Substitutions at the interface of a nanobody with a Rhizobium DUF4440 protein

The nanobody covered a surface of a Rhizobium DUF4440 domain-containing protein that ran from a small hydrophobic patch on the helices, across an arginine-bearing loop, to the neighboring strands. All structures and binding effects described here were computed, and none was measured.

Target sequence: MTVEYELLEAERALYDAMVRKDIGALEGILHSDLIFVHSTALVEDRPAYLASVAANRYRYESIVPRPGGITRAYGDFALMSAEVDMNATLHVQVVLGWVREASRWLLVLRHAARIP

Starting nanobody sequence: QVQLQESGGGLVQAGGSLRLSCAASGTTGRINGMGWYRQAPGKEREFVATITSNGRTFYADSVKGRFTISRDNAKNTVYLQMNSLKPEDTAVYYCAVYVDSPYDKYMSEEYWGQGTQVTVSS

Computed backbone of the complex, before any changes:
Amino acid sequence: MTVEYELLEAERALYDAMVRKDIGALEGILHSDLIFVHSTALVEDRPAYLASVAANRYRYESIVPRPGGITRAYGDFALMSAEVDMNATLHVQVVLGWVREASRWLLVLRHAARIP
Amino acid sequence: QVQLQESGGGLVQAGGSLRLSCAASGTTGRINGMGWYRQAPGKEREFVATITSNGRTFYADSVKGRFTISRDNAKNTVYLQMNSLKPEDTAVYYCAVYVDSPYDKYMSEEYWGQGTQVTVSS
Repeated sequence: MTVEYELLEAERALYDAMVRKDIGALEGILHSDLIFVHSTALVEDRPAYLASVAANRYRYESIVPRPGGITRAYGDFALMSAEVDMNATLHVQVVLGWVREASRWLLVLRHAARIP
Repeated sequence: QVQLQESGGGLVQAGGSLRLSCAASGTTGRINGMGWYRQAPGKEREFVATITSNGRTFYADSVKGRFTISRDNAKNTVYLQMNSLKPEDTAVYYCAVYVDSPYDKYMSEEYWGQGTQVTVSS
């Protein structure tokens, strides 16, 4: 399985966990040093983001990456960039940063910016 | 206009208990969740506990087993029972409420109480 395929599977698992608000799954995906930047410019670390998801602060109905994204791997670090449709109507550019620790890809960065 | 009425803070000896409450009124949308955060002097505000409208709870590791969050949906009120209090629990405790927004299909509207002081003496 290629690194690109592993990262695509990690991305899929992340978005599924977000939509399902699966805190246990998120705890296995999110790195302790997480920087999560919402399309509104709100910034959260890992404990704050988990708390917000648990409180139903965000409406996650669907999170669908568009084709044609970019993956760049640098050993145990990787960047992914794609356009994503959230809840069918919110169009965002997303950058994900991943680090590999103990053979698992953990999310250290999610940054979203609204596309007009 | 959403208003949050917090109560129950005070001074207590280590090992003691306090019960905080926060009543929300004037909401124009569905409350998605309610919670408690705290801020000690010189530190950033940190998460304590949350509860959703369907009763799902989540706790910070530092309070798990000592604090219990609960709610009364009919009164839109959230409670925090704090047992086995420690000096490191000393902080201003803030109630937070997340309400469906008519303006944003992704983010809830976030409302904060004024804070209530909890002081735990050694």

Residues are numbered sequentially along each chain, without an antibody numbering scheme. In the starting model, CDR2 rested on the target's helical residues I23, L50, A51, A54 and A55, while CDR3 ran along target R57 to Y60 and reached H38, M86, L90 and R114. Each design was built on the best so far, the incumbent, and compared with it. All substitutions were in the binder.

Design 1 combined D100W, K105Q and M107H in CDR3, and predicted affinity fell sharply. Binder D100 had formed a salt bridge with target R59, the K105 backbone had hydrogen-bonded to target R59 and N87, and M107 had rested against target T40 and Y58. The variant could not be placed reliably. Losing the acid and making position 107 more polar were both plausible causes.

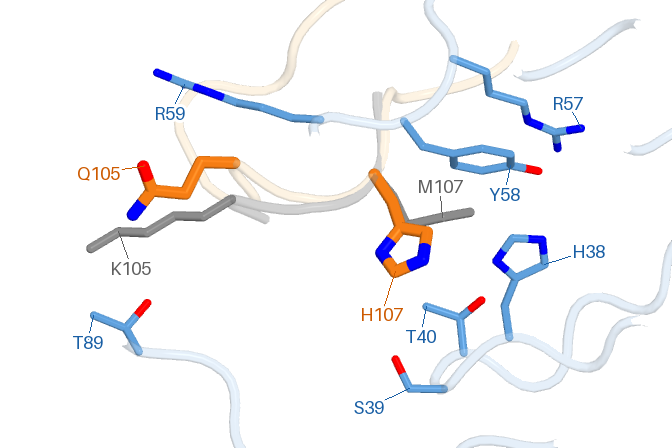
M107H and K105Q near target T40, Y58 and R59, with old side chains in gray, new ones in orange and target residues in blue. These views use one predicted model apiece and draw its polar contacts as dashes; the text goes by what most predictions agree on, which may be fewer bonds.

Design 2, with Y98F and D104P, strongly underperformed in silico. Binder Y98 had lain against target A55 and R57, while D104 had made a backbone hydrogen bond to target R59 and a salt bridge to R114. No dependable binding geometry emerged. Proline lacks the charge and restricts the backbone, so it may have mattered more than the missing tyrosine hydroxyl.

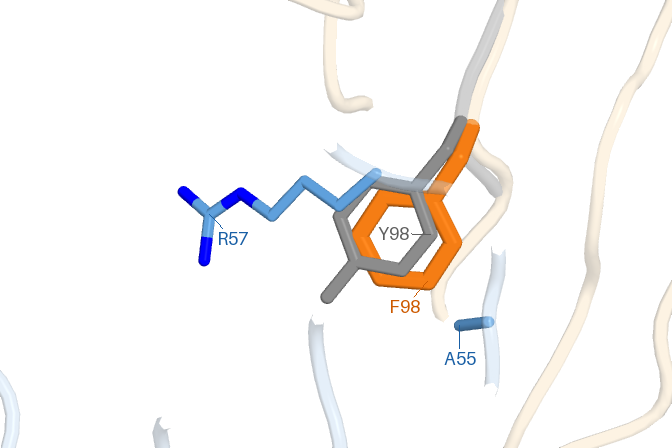
Y98F beside target A55 and R57, overlaid on the incumbent's pose.

For design 3, D100S and D104N, the predicted effect was strongly negative. Both replacements could still form hydrogen bonds, but neither kept the charge that had paired with target R59 or R114. The binder's position became uncertain, suggesting that polarity alone was not enough opposite these arginines.

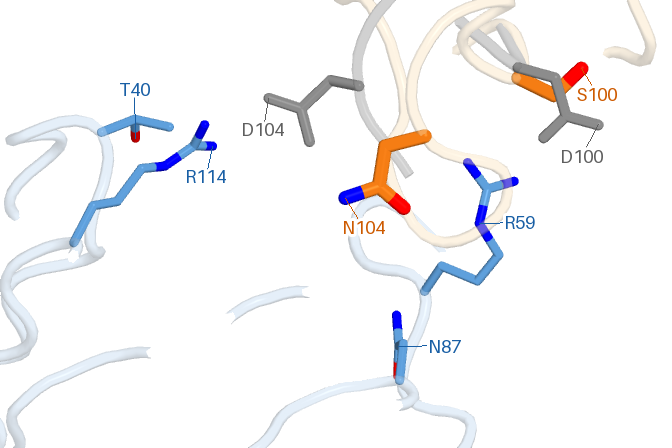
D104N and D100S with target R59, N87 and R114, overlaid on the incumbent's pose.

Design 4 paired D100N with Y106W and fell far below the incumbent in predicted affinity. Binder Y106 had nestled among target H38, Y58, Y60, M86 and L90, hydrogen-bonding to H38 and Y60. The new complex was too uncertain to interpret. Tryptophan may have crowded this pocket, although the salt bridge to target R59 was given up at the same time.

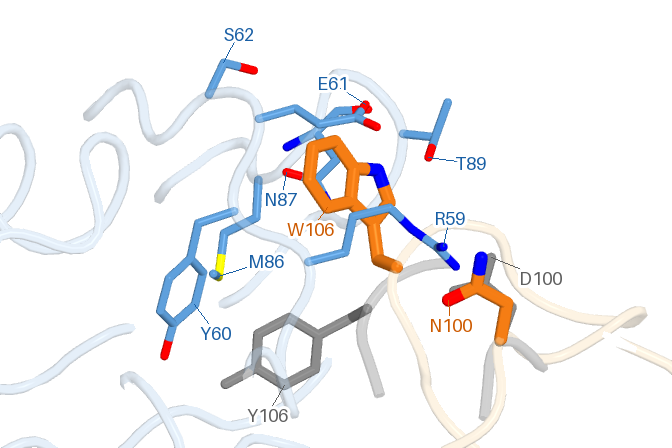
Y106W and D100N near target R59, Y60 and M86, overlaid on the incumbent's pose.

S101D and S108D, in design 5, had a large negative predicted effect. Binder S101 had only grazed target R59, whereas S108 had been hydrogen-bonded to the backbone of target R57. Despite the nearby arginines, the added acids yielded no credible complex. An aspartate at 108 may have been a poor partner for that backbone.

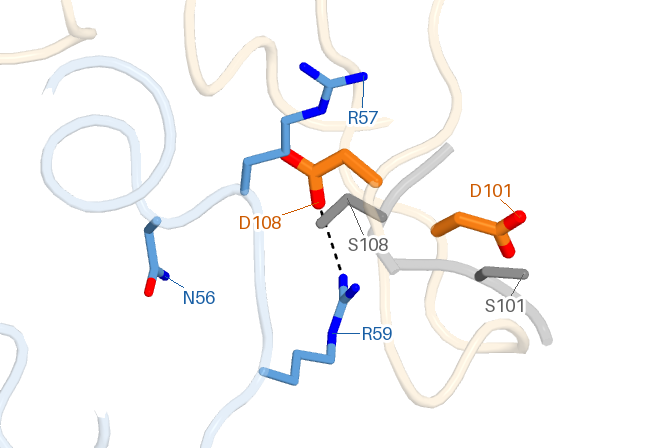
S108D and S101D alongside target N56, R57 and R59.

Design 6 carried N32G in CDR1 with T52I and F58G in CDR2, and it underperformed badly in silico. Binder N32 had touched target N56, T52 had touched A55, and F58 had covered I23, L50, A51 and A54. The model settled on no clear arrangement. The glycines removed side chains that had shielded the target, which probably weakened the packing.

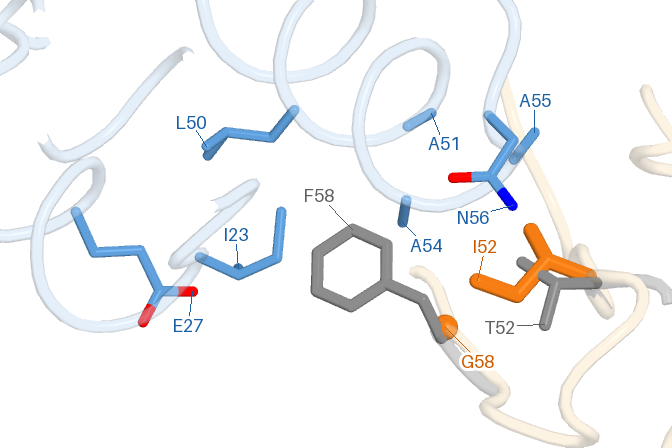
F58G and T52I over target I23, L50, A51, A54 and A55, overlaid on the incumbent's pose.

With F58L and S108Q, design 7 lost a great deal of predicted affinity. Leucine offered the helical patch a smaller hydrophobic group, and glutamine replaced the short hydroxyl side chain beside the backbone of target R57. Glutamine may have been too long there, but without a trustworthy placement the two effects could not be separated.

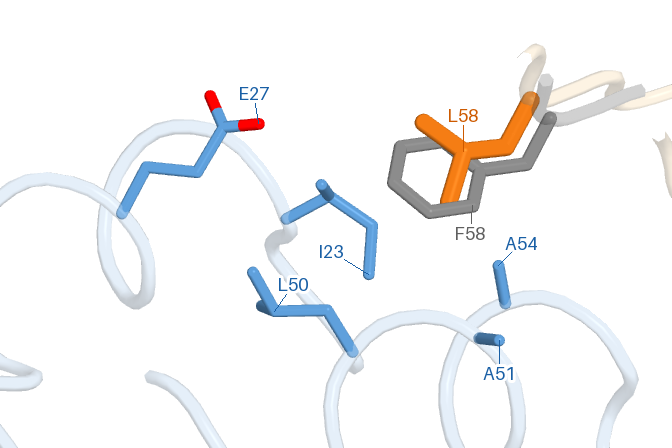
F58L facing target I23, L50, A51 and A54.

Design 8 introduced R56V, K105D and Y106N, and the predicted effect was heavily negative. Binder R56 had only brushed target K21, and K105 had bonded through its backbone. The variant's position was unresolved. A small polar asparagine at 106 probably suited target M86 and L90 poorly, and the charge reversal at 105 may have added to the cost.

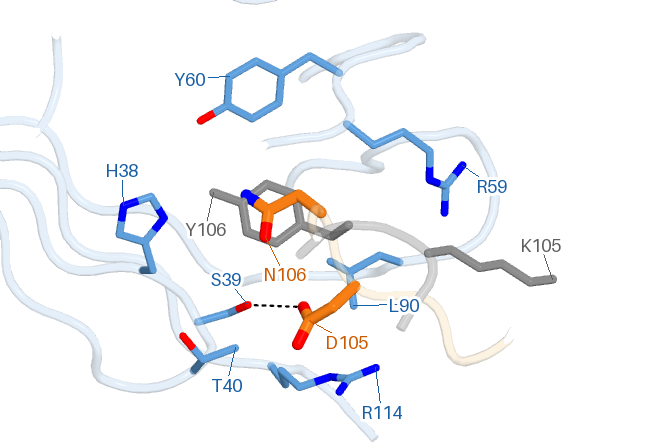
Y106N and K105D near target H38, R59, Y60 and L90.

Design 9, comprising T52S, Y106L and S108T, outperformed the incumbent in silico. Binder L106 gave up the tyrosine's side-chain hydrogen bonds and its packing on target H38 and Y58, but kept the backbone bond to R59 and still met Y60, M86 and L90. T108 preserved the serine's bonds to target R57. S52 made only light contact with target A54 and N56, while binder S53 gained a hydrogen bond to N56. The contacts did not clearly explain the gain, and all three substitutions were carried forward.

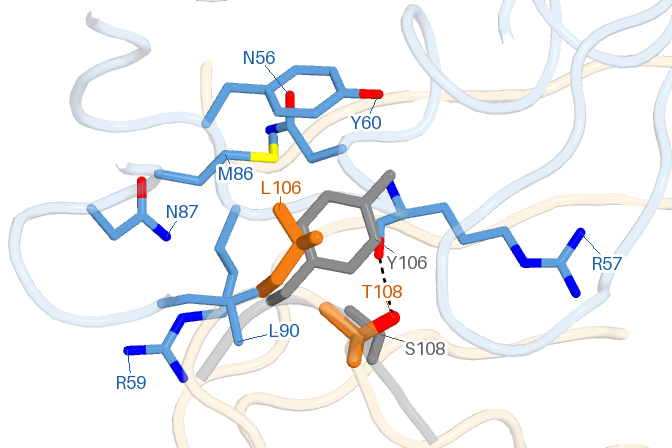
Y106L and S108T with target R57, R59, Y60, M86 and L90.

Predicted affinity dropped steeply in design 10, which made the CDR2 substitutions T50F, S52P and F58L. The binder shifted: F50 lay on target N56 instead of A55, P52 had no consistent contact, and L58 left the helical patch to graze target R20 and K21. Binder N32 and F47 lost their hold on target N56 and A51. Binder R30 gained a salt bridge to target E61, but R30 and R56 each approached a target arginine. The bulky ring or the proline may have forced the move.

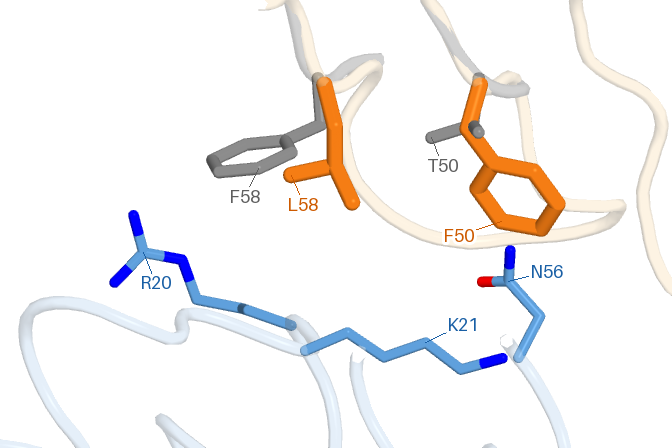
F58L and T50F near target R20, K21 and N56, with the earlier binder overlaid on the variant's pose.

In design 11, N32T and T50V raised predicted affinity. Binder T32 kept the contacts with target N56 and added a hydrogen bond to its backbone, although the bond from binder S53 was lost. V50, with a methyl in place of threonine's hydroxyl, extended its packing from target A55 to A51 and A54, a sensible match for an alanine-rich surface. This design became the incumbent.

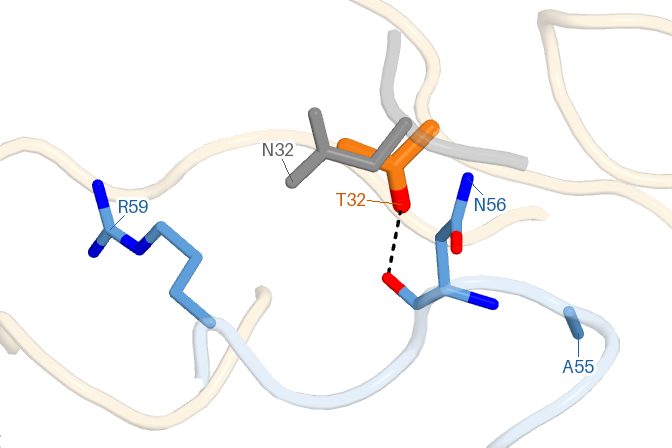
N32T next to target A55, N56 and R59.

Design 12 tested V50I, S52W and E110T, with a strongly negative predicted effect. Binder V50 and S52 had sat over the helix alanines, and E110 had formed a salt bridge with target R57. No reliable complex was obtained. Extra bulk may have held CDR2 off the helix, and threonine could not replace the lost charge.

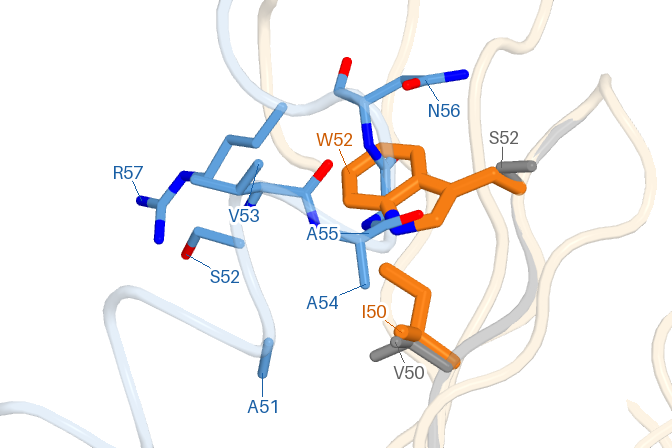
S52W and V50I against target A51, A54, A55 and N56, overlaid on the incumbent's pose.

The predicted effect of F58L and E110D, in design 13, was positive. Binder L58 touched target L50 and A54 but no longer I23 or A51, and the shorter D110 kept the salt bridge to target R57. The contacts offered no obvious reason for the gain. They did show that leucine could be accommodated at 58, so the losses in designs 7 and 10 probably depended on the surrounding sequence. Both substitutions were retained.

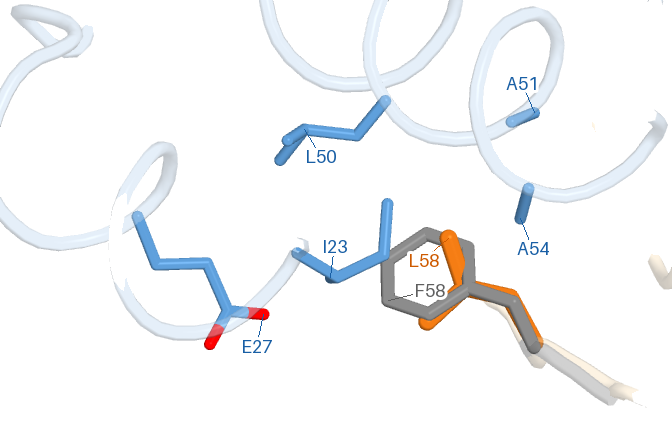
F58L beside target I23, L50, A51 and A54.

Design 14 restored two aromatic residues through L58F and L106Y, and it underperformed in silico. Binder F58 regained target I23 and A51, and Y106 recovered its hydrogen bonds to target H38 and Y60, while binder S52 lost its packing on A55. More extensive contact thus did not mean higher predicted affinity. The rings may have subtly altered how the binder sat.

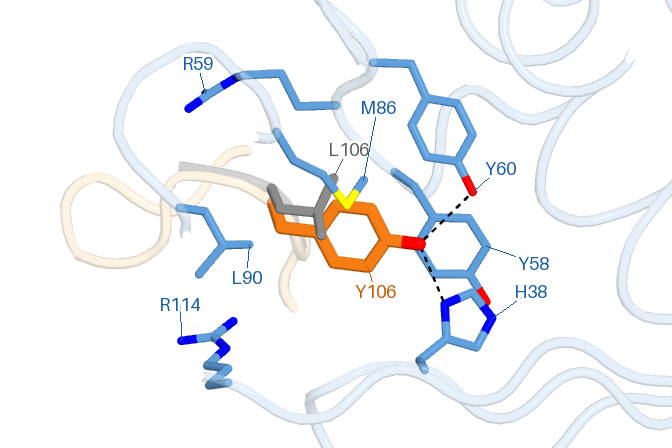
L106Y among target H38, Y58, Y60, M86 and L90.

Design 15, with V50T, L106Y and D110E, showed a large fall in predicted affinity. Binder T50 reached only target A55, and Y106 hydrogen-bonded to target H38 but no longer touched L90. E110 kept the salt bridge to target R57, while binder R56 lost a hydrogen bond to the backbone of target K21. Thinner coverage of the alanines may have contributed, consistent with design 11.

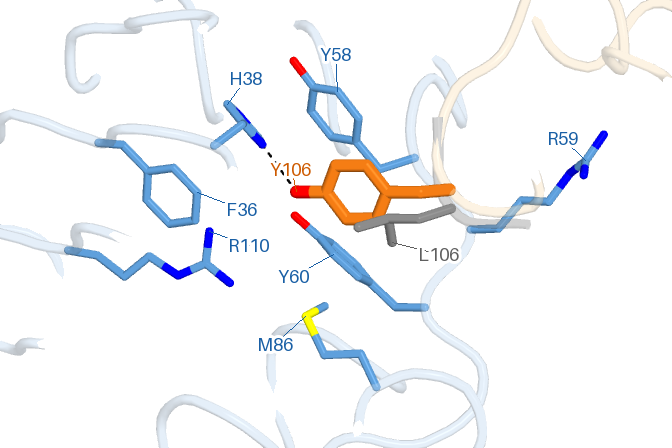
L106Y with target H38, Y58, R59, Y60 and M86.

L106Y and M107Q left design 16 far behind the incumbent in silico. Binder Y106 kept its backbone bond to target R59 but left Y60, M86 and L90 for N87 and T89. Q107 scarcely touched the target, where methionine had packed against T40 and Y58. Binder S101 and D104 lost their bonds to target R59, and D104 its salt bridge to R114, although T32 gained a bond to the A55 backbone. Since Y106 had occupied the pocket in other designs, the loss of methionine probably helped unsettle CDR3.

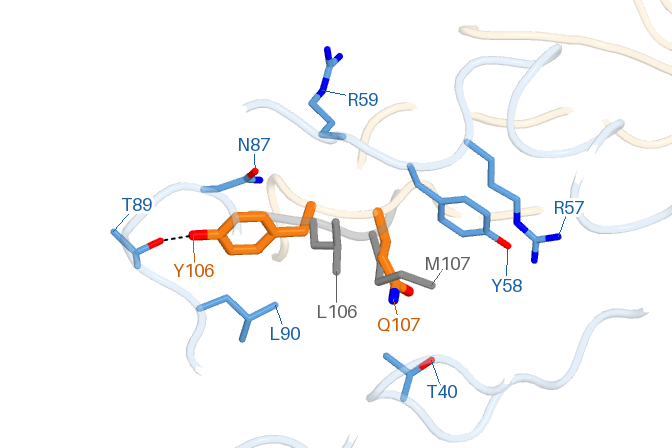
L106Y and M107Q near target T40, Y58, N87 and T89.

For design 17, T32N, D104G and M107G, predicted affinity fell markedly. The binder adopted a different orientation, with N32 bonding to target T89 instead of N56. G104 lost the links to target R59 and R114 and merely skimmed T40, while G107 traded packing on T40 and Y58 for a backbone bond to R114. The glycines probably left CDR3 both more flexible and less well anchored.

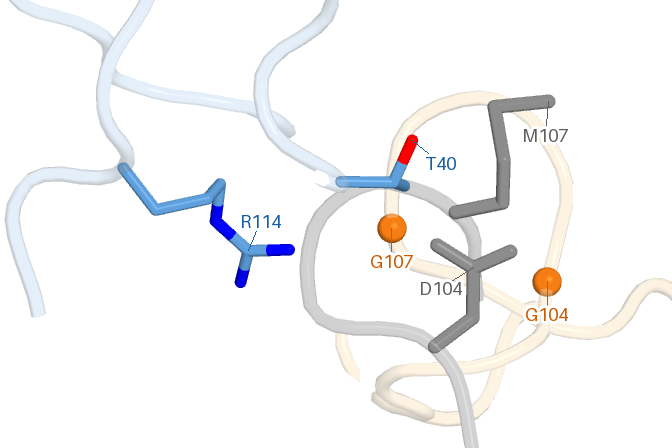
M107G and D104G with target T40 and R114, with the earlier binder overlaid on the variant's pose.

The best design overall was design 13, which carried N32T, T50V, T52S, F58L, Y106L, S108T and E110D. It far outperformed the starting nanobody in silico, and its interface was modelled with confidence.

Final nanobody sequence: QVQLQESGGGLVQAGGSLRLSCAASGTTGRITGMGWYRQAPGKEREFVAVISSNGRTLYADSVKGRFTISRDNAKNTVYLQMNSLKPEDTAVYYCAVYVDSPYDKLMTEDYWGQGTQVTVSS

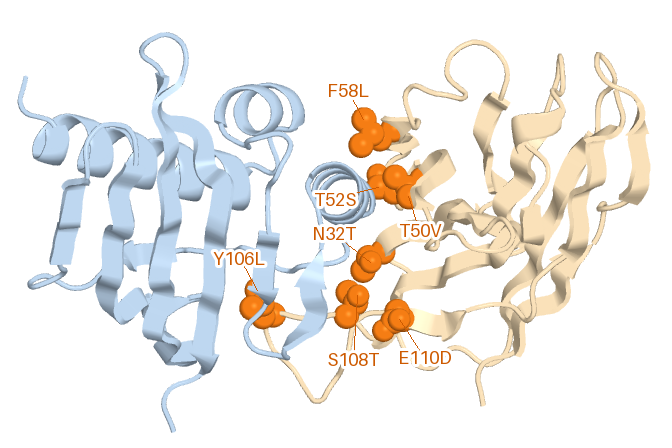
The final complex, with the target in pale blue, the binder in pale orange and side chains that differ from the start as orange spheres.

Because substitutions were always made in groups, the preferences at single positions remain inferences. The predictions favored a CDR3 hydrogen-bonded along the target loop at R57 and R59, with acids at binder positions 100, 104 and 110 facing target R59, R114 and R57. They favored leucine at 106 against target Y60, M86 and L90, methionine at 107 against T40 and Y58, and a short hydroxyl side chain at 108 beside the R57 backbone.

On the helical patch, the predictions favored compact side chains: valine at binder position 50 over target A51, A54 and A55, serine at 52 beside A55, and leucine at 58 against L50 and A54. Threonine at 32 suited the backbone of target N56, and binder F47 and Y98, both retained, added packing at either end of the patch. They disfavored designs that removed one of the three acids, added acids at 101 and 108, placed large rings at 50 or 52, replaced M107 with a polar residue, or put glycine or proline at contact positions.